# Reading a Nanobody Interface, One Swap at a Time

The target is a DUF3077 domain-containing protein from Pseudomonas; the sequence used here may cover just one domain of it.

Target sequence: MSLPKPCQQLSRDLREAAALLKWASIDLLRIAETLLTQGDETGANEIMTMALNYHDMEVKLLSYSDEVGDGKISRAEKQ

The binder is a 120-residue nanobody, numbered sequentially along its chain rather than by an antibody scheme.

Starting design: QVKLQQSGGGLVQPGGSLRLSCAASESVSGRIYVGWYRQAPGNQRELVATILNDGFTIYADSVKGRFTISRDNAKNTVYLQMNNLEPGDTAVYYCNLFVLGSDGIGTFYWGQGTQVTVSS

A model of the two together, with the target as the first chain:
């Protein structure tokens, strides 16, 4: 029916972190495009690489959040 | 080794339309960025449009509402549909592909350029 509260919090935290990575990746892409138009291909490469890596992590965290919702990942209790 | 082949440019009157194509020599998947840039004589290169893996698009303000970027993954091709062309759109247009490899190394590839001329 519903997840235990610690699992609900974990799923929400993963989605919030993914959202931050999404917006950061979009901002980084805009910076990389500006650098590229200015002829700074080395700088654009570094920033574009970072942006795409952030996007990859966003996708992964969303996948983990889904697995929490399915009960495949859970949060262990503290002692 | 990815190579980009461009086509579709030419001479057109103001208000006309053209569609540019950029075909990759081989399938490129995974972590990519695709964009169109243009450079008029005496000016710096400028971004025109970009499209991401998830379909998110970005346009320069000067072309928003007139240009549309799209892709056909089955043909490894990206398109730029240009409508309501103006003399200020005259430039050499370049497609650009950035590929981030699994080794963490990013590489830019550029098309050869195609001339678009809008003249009265």
């Amino acid at each position: 029916m519903s997840l235990p509260k610690p699992c609900q919090q974990l799923s929400r935290d993963l989605r919030e972190a993914a959202a931050l990575l999404k917006w950061a990746s979009i901002d980084l892409l805009r910076i990389a495009e500006t650098l590229l138009t200015q002829g700074d291909e080395t700088g654009a490469n570094e920033i574009m690489t970072m942006a795409l890596n952030y996007h990859d992590m966003e996708v992964k965290l969303l996948s983990y959040s889904d697995e929490v919702g399915d009960g495949k990942i859970s949060r262990a209790e503290k002692q | 080794q990815v190579k980009l082949q461009q086509s579709g440019g030419g001479l057109v009157q103001p208000g006309g339309s053209l569609r540019l194509s950029c075909a990759a020599s081989e399938s490129v998947s995974g972590r990519i960025y695709v964009g169109w840039y243009r450079q008029a004589p005496g000016n710096q290169r400028e971004l025109v449009a970009t499209i991401l893996n998830d379909g998110f698009t970005i346009y320069a303000d000067s072309v928003k509402g007139r240009f549309t970027i799209s892709r056909d993954n089955a043909k490894n091709t990206v398109y730029l549909q240009m409508n309501n062309l103006e003399p200020g759109d005259t430039a050499v247009y370049y497609c650009n592909l950035f590929v981030l490899g699994s080794d963490g190394i990013g590489t830019f590839y550029w098309g050869q350029g195609t001339q678009v001329t809008v003249s009265s």

The site is almost entirely helical. One stretch of the target presents I26, L29, E33 and L36, and another presents E41, N45, M48, T49, L52, N53, H55 and D56, so hydrophobic surfaces alternate with polar and acidic groups. The nanobody meets them with both its CDR loops and its framework.

All structures and binding effects here come from computation, not measurement. Each step makes one swap in the current lead, the best design so far, and compares the two.

## 1. G106S

Changing G106 in the binder's CDR3 to serine is predicted to impair binding severely. The glycine hydrogen-bonds to the target's N45 through its backbone. Serine has the same backbone groups, yet the variant cannot be placed reliably on the target. Perhaps even a small side chain is too much here. The starting design remains the lead.

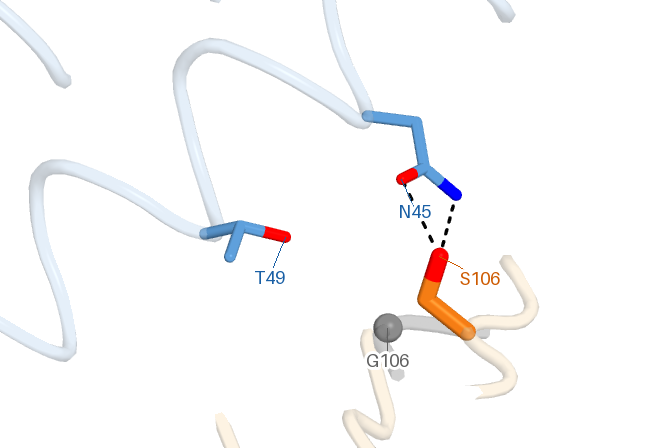
G106S beside the target's N45 and T49; in the close-ups, the old side chain is gray, the new one orange and target residues blue. Dashes in these pictures mark polar contacts in a single prediction; the discussion ignores those that don't recur across predictions.

## 2. F98I

With F98I, also in CDR3, computed binding goes down sharply. The binder's F98 lies across the target's N45, M48, T49 and L52, while the isoleucine variant has no dependable binding position. Isoleucine is hydrophobic too, but its compact, branched shape probably cannot cover what a flat ring does. The swap is dropped.

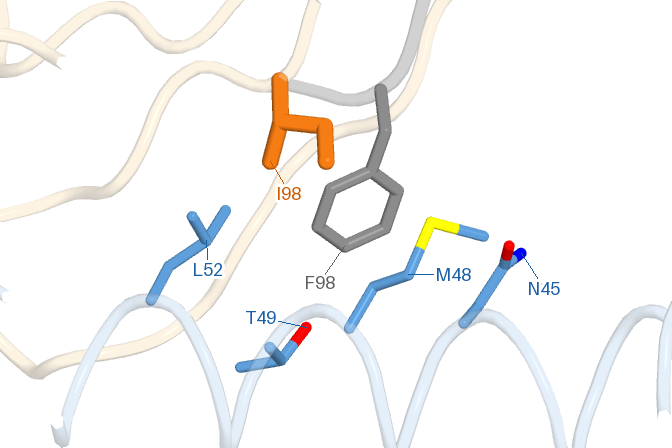
F98I with the target's N45, M48, T49 and L52.

## 3. Y33G

Y33G, in CDR1, comes out about level in the prediction. The binder's tyrosine rests against the target's L29, E33 and M48 and hydrogen-bonds to E33. Glycine makes no lasting contact, although the binder's I58 now reaches L29. Either that compensates, or the tyrosine contributes less than its contacts suggest. The lead keeps Y33.

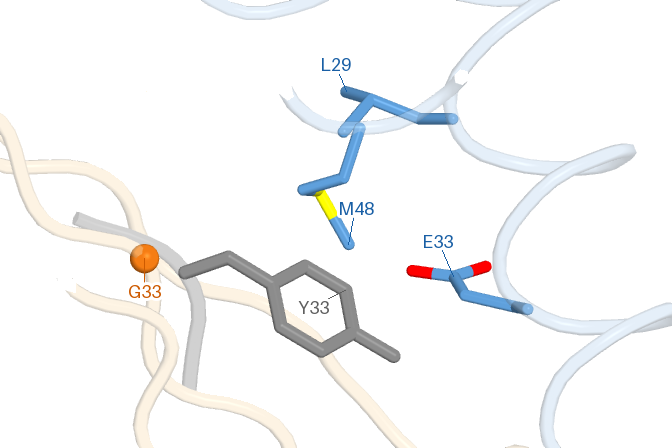
Y33G and the target's L29, E33 and M48.

## 4. F98L

F98L falls far behind in the prediction. The ring's contacts with the target's N45, M48, T49 and L52 give way to an uncertain complex. Leucine branches farther from the backbone than isoleucine and fares no better, which suggests that aliphatic bulk is a poor substitute for the ring. F98 stays.

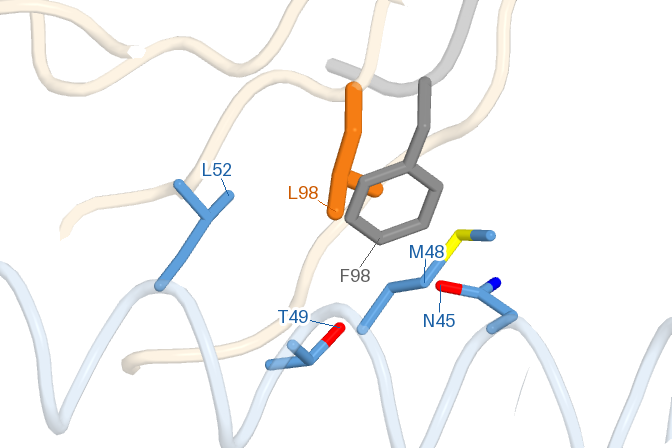
F98L shown against the target's N45, M48, T49 and L52.

## 5. F108T

Computed binding drops steeply with F108T. In the lead, this CDR3 phenylalanine touches the target's L36, E41, A44 and N45, linking the two stretches of the site. With threonine, no clear bound arrangement emerges. A short, partly polar side chain probably cannot span that gap, and the swap is discarded.

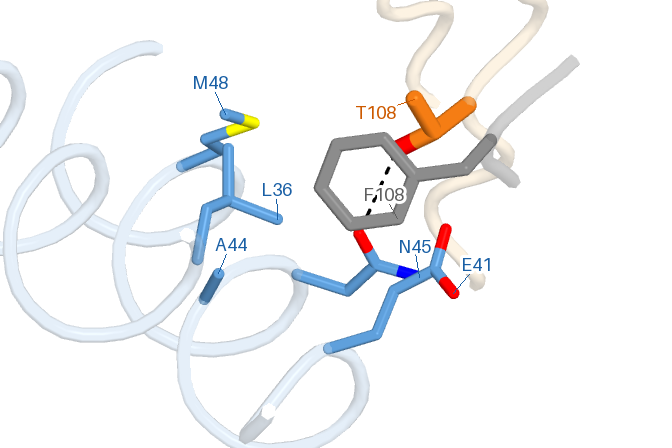
F108T among the target's L36, E41, A44, N45 and M48.

## 6. G106H

G106H is predicted to impair binding greatly. Glycine's backbone hydrogen bond to the target's N45 has no trustworthy counterpart, because the variant's position is unresolved. Histidine can form hydrogen bonds of its own, but its ring may be hard to accommodate where the loop runs so close to the helix. The lead is unchanged.

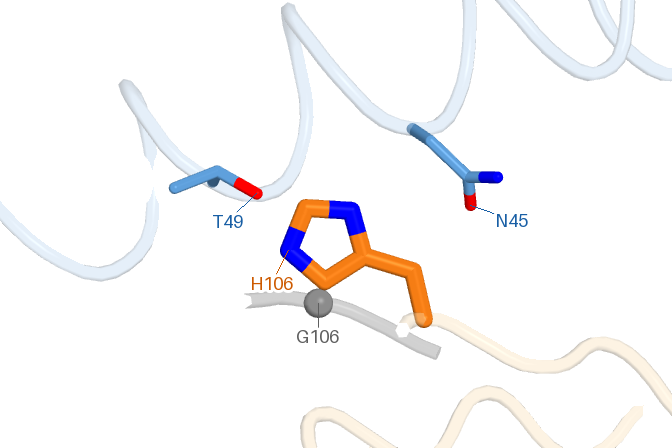
G106H next to the target's N45 and T49.

## 7. Y33L

Computed binding holds roughly steady with Y33L. Leucine keeps the tyrosine's contacts with the target's L29 and M48 and adds the target's L52, but gives up E33. Elsewhere, the binder's L47 gains a backbone hydrogen bond with E33, the binder's L52 meets the target's L52, and F108 loses touch with E41. These gains and losses seem to cancel, and Y33 is retained.

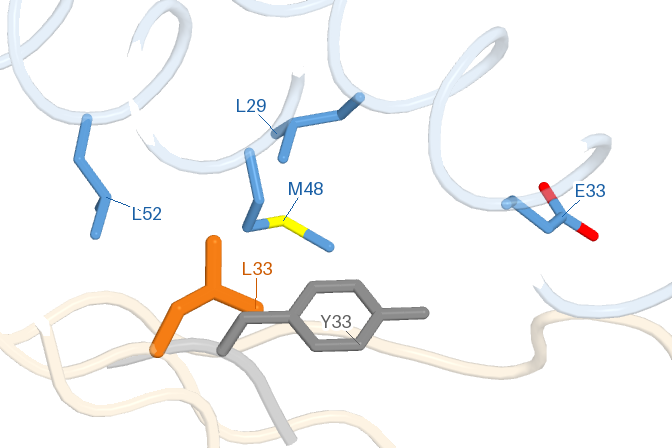
Y33L with the target's L29, E33, M48 and L52.

## 8. G106L

The G106L variant comes out far behind in the prediction. Where glycine bonds to the target's N45 through its backbone, leucine leaves the nanobody without a convincing placement. A hydrophobic side chain thus fails as the polar ones do, pointing to room or loop shape as the likely constraint. G106 stays.

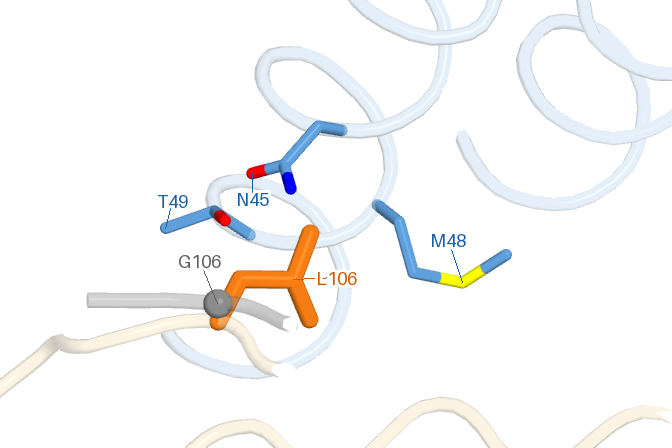
G106L, with the variant laid onto the earlier design's pose, near the target's N45, M48 and T49.

## 9. V34I

V34I leaves predicted binding essentially unchanged. Although this binder position is in CDR1, neither valine nor isoleucine touches the target consistently. One extra methylene group away from the interface apparently matters little. The swap is not adopted.

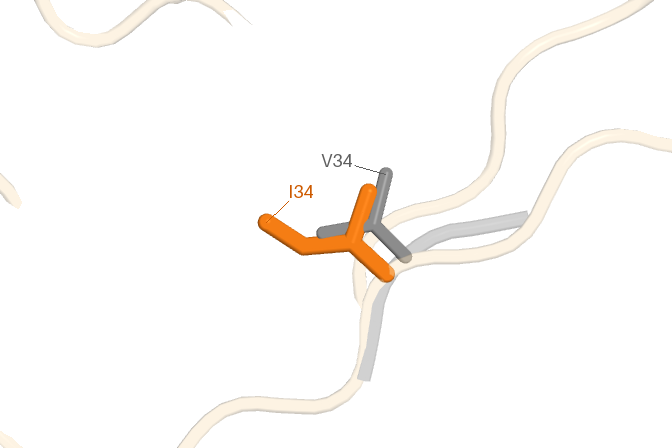
V34I, with no target residue close enough to be drawn.

## 10. G106I

With G106I, computed binding goes down by a wide margin. Again, the lead's backbone bond to the target's N45 is replaced by an ill-defined complex. Serine, histidine, leucine and isoleucine all have a side chain and less backbone freedom than glycine. Either could explain their shared result, and these variants do not separate the two. The lead keeps its glycine.

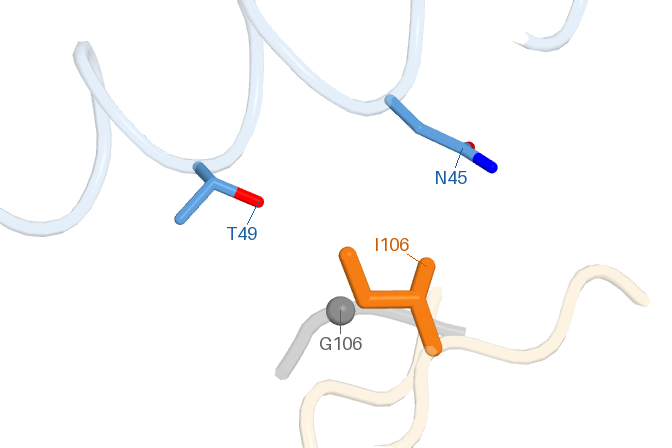
G106I alongside the target's N45 and T49.

## 11. F98P

F98P is predicted to impair binding. Of the target residues that phenylalanine covers, proline retains only L52, losing N45, M48 and T49.

The nanobody also appears to shift. Its Q44, F56 and I58 newly touch the target's T37, W23 and I26, respectively. Meanwhile, its R31 loses a hydrogen bond to N53 and close packing with D56, and its Y33 no longer hydrogen-bonds to E33. The contacts do not explain why proline costs less than isoleucine or leucine. F98 remains.

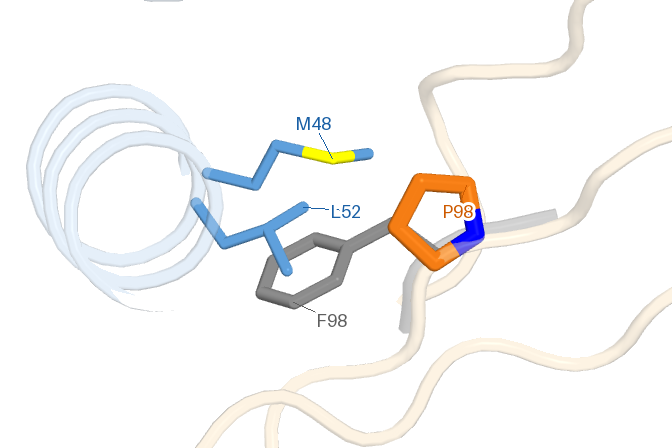
F98P, with the old binder laid onto the new pose, beside the target's M48 and L52.

## 12. F98S

Replacing F98 with serine sends computed binding far down. Small, polar serine offers little to the target's N45, M48, T49 and L52, and the variant finds no reliable fit. Every replacement so far removes the aromatic ring and does worse, so that broad surface likely anchors CDR3. The swap is set aside.

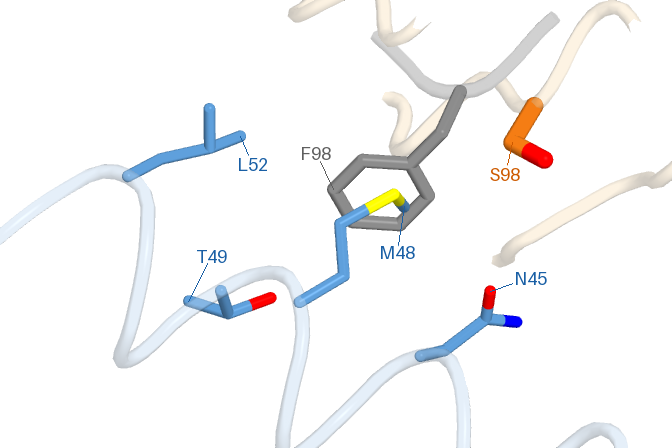
F98S facing the target's N45, M48, T49 and L52.

## 13. F108G

F108G trails the lead heavily in the prediction. It removes the whole side chain that meets the target's L36, E41, A44 and N45, and the binding position becomes uncertain. Together with threonine's result, this suggests a need for a large hydrophobic group, though not necessarily an aromatic one. The lead keeps F108.

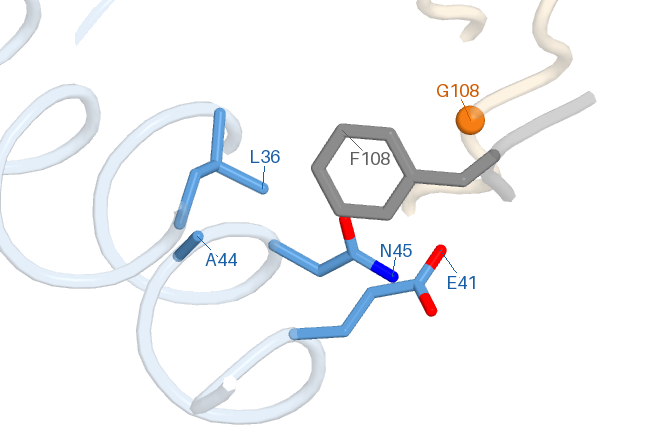
F108G with the target's L36, E41, A44 and N45.

## 14. F56Y

In CDR2, F56Y makes little difference to computed binding. The binder's phenylalanine has no persistent target contact, whereas tyrosine, longer by a hydroxyl group, reaches the target's K22 and I26. These contacts at the rim of the site seem to add little, and the swap is not kept.

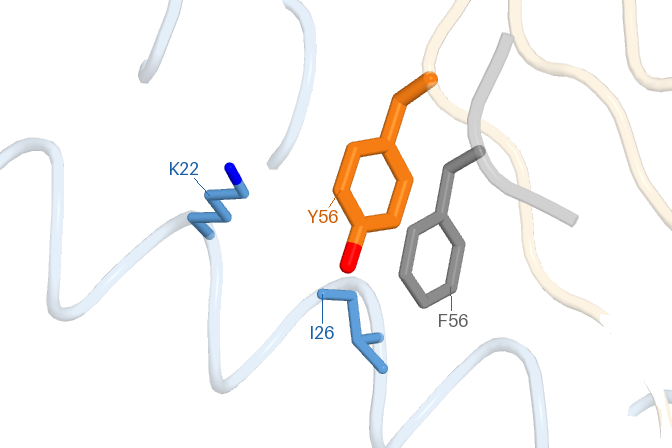
F56Y near the target's K22 and I26.

## 15. Y33R

Y33R comes out ahead in the prediction. Tyrosine's hydrogen bond to the target's E33 becomes a salt bridge from arginine, which still lies against M48 but no longer against L29. Around it, the binder's Y37 gains a hydrogen bond to E33, its I58 takes up L29, and its L52 contacts the target's L52.

Glycine and leucine are neutral here, so the likely advantage is positive charge facing the glutamate, perhaps helped by the neighboring adjustments. The Y33R design becomes the current lead.

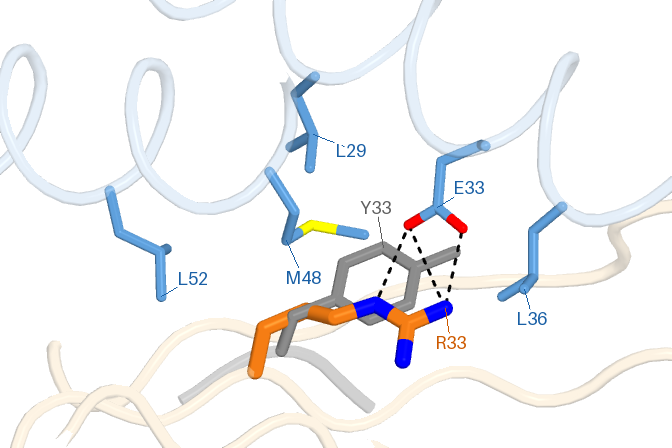
Y33R with the target's L29, E33, L36, M48 and L52.

## 16. T50F

Computed binding goes down when T50F is added to the new lead. This CDR2 threonine hydrogen-bonds to the target's E33; phenylalanine cannot, and leans on the target's L29 instead. The binder also loses R33's salt bridge and Y37's hydrogen bond to E33, along with I58's contact with L29. The bulky ring probably disrupts the whole polar cluster around the glutamate. T50 stays.

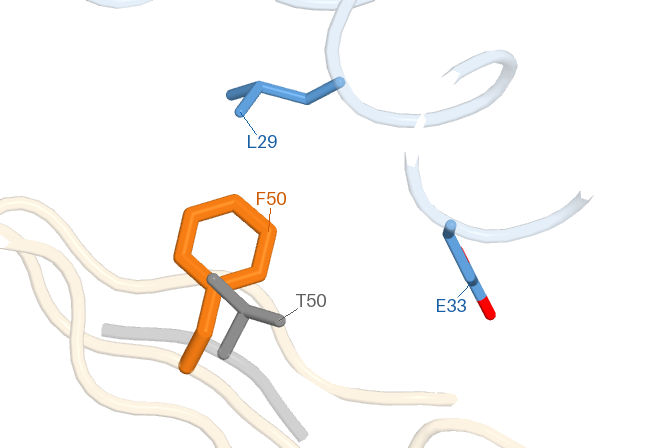
T50F beside the target's L29 and E33.

## 17. F56Y

Made this time alongside R33, F56Y roughly ties with the lead in the prediction. The binder's F56 now touches the target's I26 and H55, and tyrosine keeps only I26. The contacts differ from those in step 14, but the hydroxyl again brings no evident benefit. The lead retains F56.

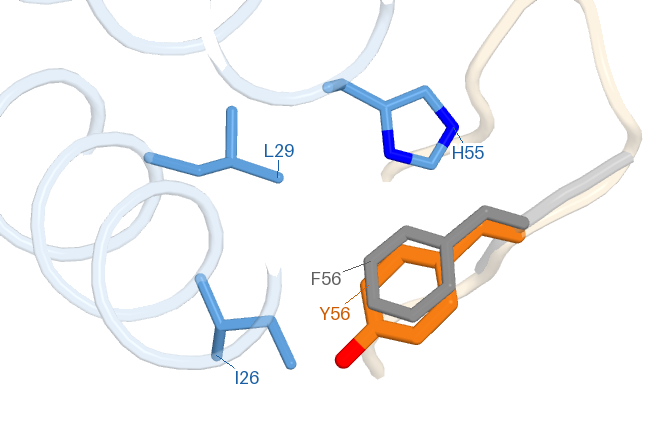
F56Y with the target's I26, L29 and H55.

## 18. L52I

L52I, in the binder's CDR2, is predicted to improve binding. Leucine contacts the target's L52 and H55; isoleucine keeps the target's L52 and trades H55 for A51. The binder's F56 also reaches the target's S25, while its D54 leaves H55.

The two side chains are isomers, so shape is the probable cause: branching nearer the backbone may suit the small hydrophobic patch at the target's A51 and L52. The swap joins Y33R in the current lead.

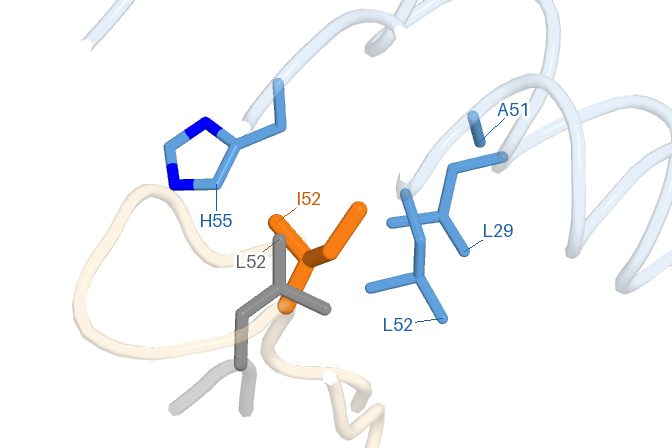
The binder's L52I with the target's L29, A51, L52 and H55.

## 19. T107K

T107K, in CDR3, has no clear effect on computed binding. Threonine only grazes the target's N45, and lysine does the same. The binder's R31 gains contact with the target's L52, and its I52 with H55, without apparent benefit. Unlike R33, this added charge makes no salt bridge, which may be why it does little. The lead keeps T107.

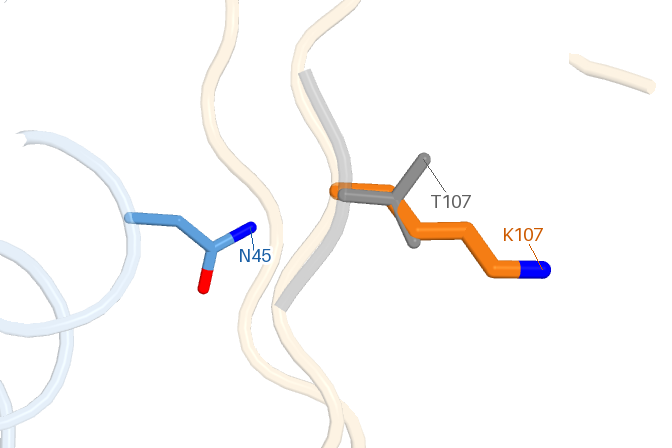
T107K next to the target's N45.

## What this target wants from a binder

The best design overall carries Y33R+L52I. It comes out far ahead of the start in the prediction, with a moderately confident modelled interface.

Final design: QVKLQQSGGGLVQPGGSLRLSCAASESVSGRIRVGWYRQAPGNQRELVATIINDGFTIYADSVKGRFTISRDNAKNTVYLQMNNLEPGDTAVYYCNLFVLGSDGIGTFYWGQGTQVTVSS

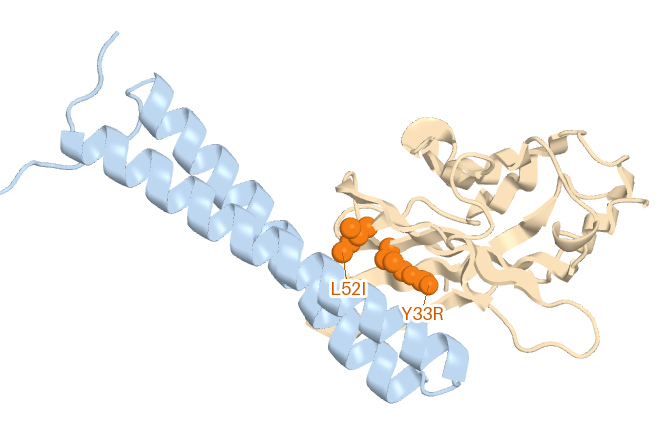
The whole final complex, with the target pale blue, the binder pale orange and the side chains that differ from the start as orange spheres.

The predictions favor keeping the binder's CDR3 core: F98 across the target's N45, M48, T49 and L52, F108 between L36 and the helix bearing A44, N45 and M48, and G106 with its backbone against N45. Avoid smaller, nonaromatic replacements for either phenylalanine, and avoid adding a side chain at 106.

Around the target's E33, they favor a positive charge and hydrogen-bond donors, supplied by the binder's R33, Y37 and T50. Avoid a bulky hydrophobic ring at position 50. At binder position 52, they favor isoleucine over leucine against the target's A51 and L52.

The binder's R31 also pairs with the target's N53 and D56, and its W110 meets L36 and E41, though neither is tested by a swap. The changes tried at binder positions 34, 56 and 107 are close to neutral. Extra contacts alone are therefore a poor guide: the predictions favor side chains whose charge and shape match the part of the target they face.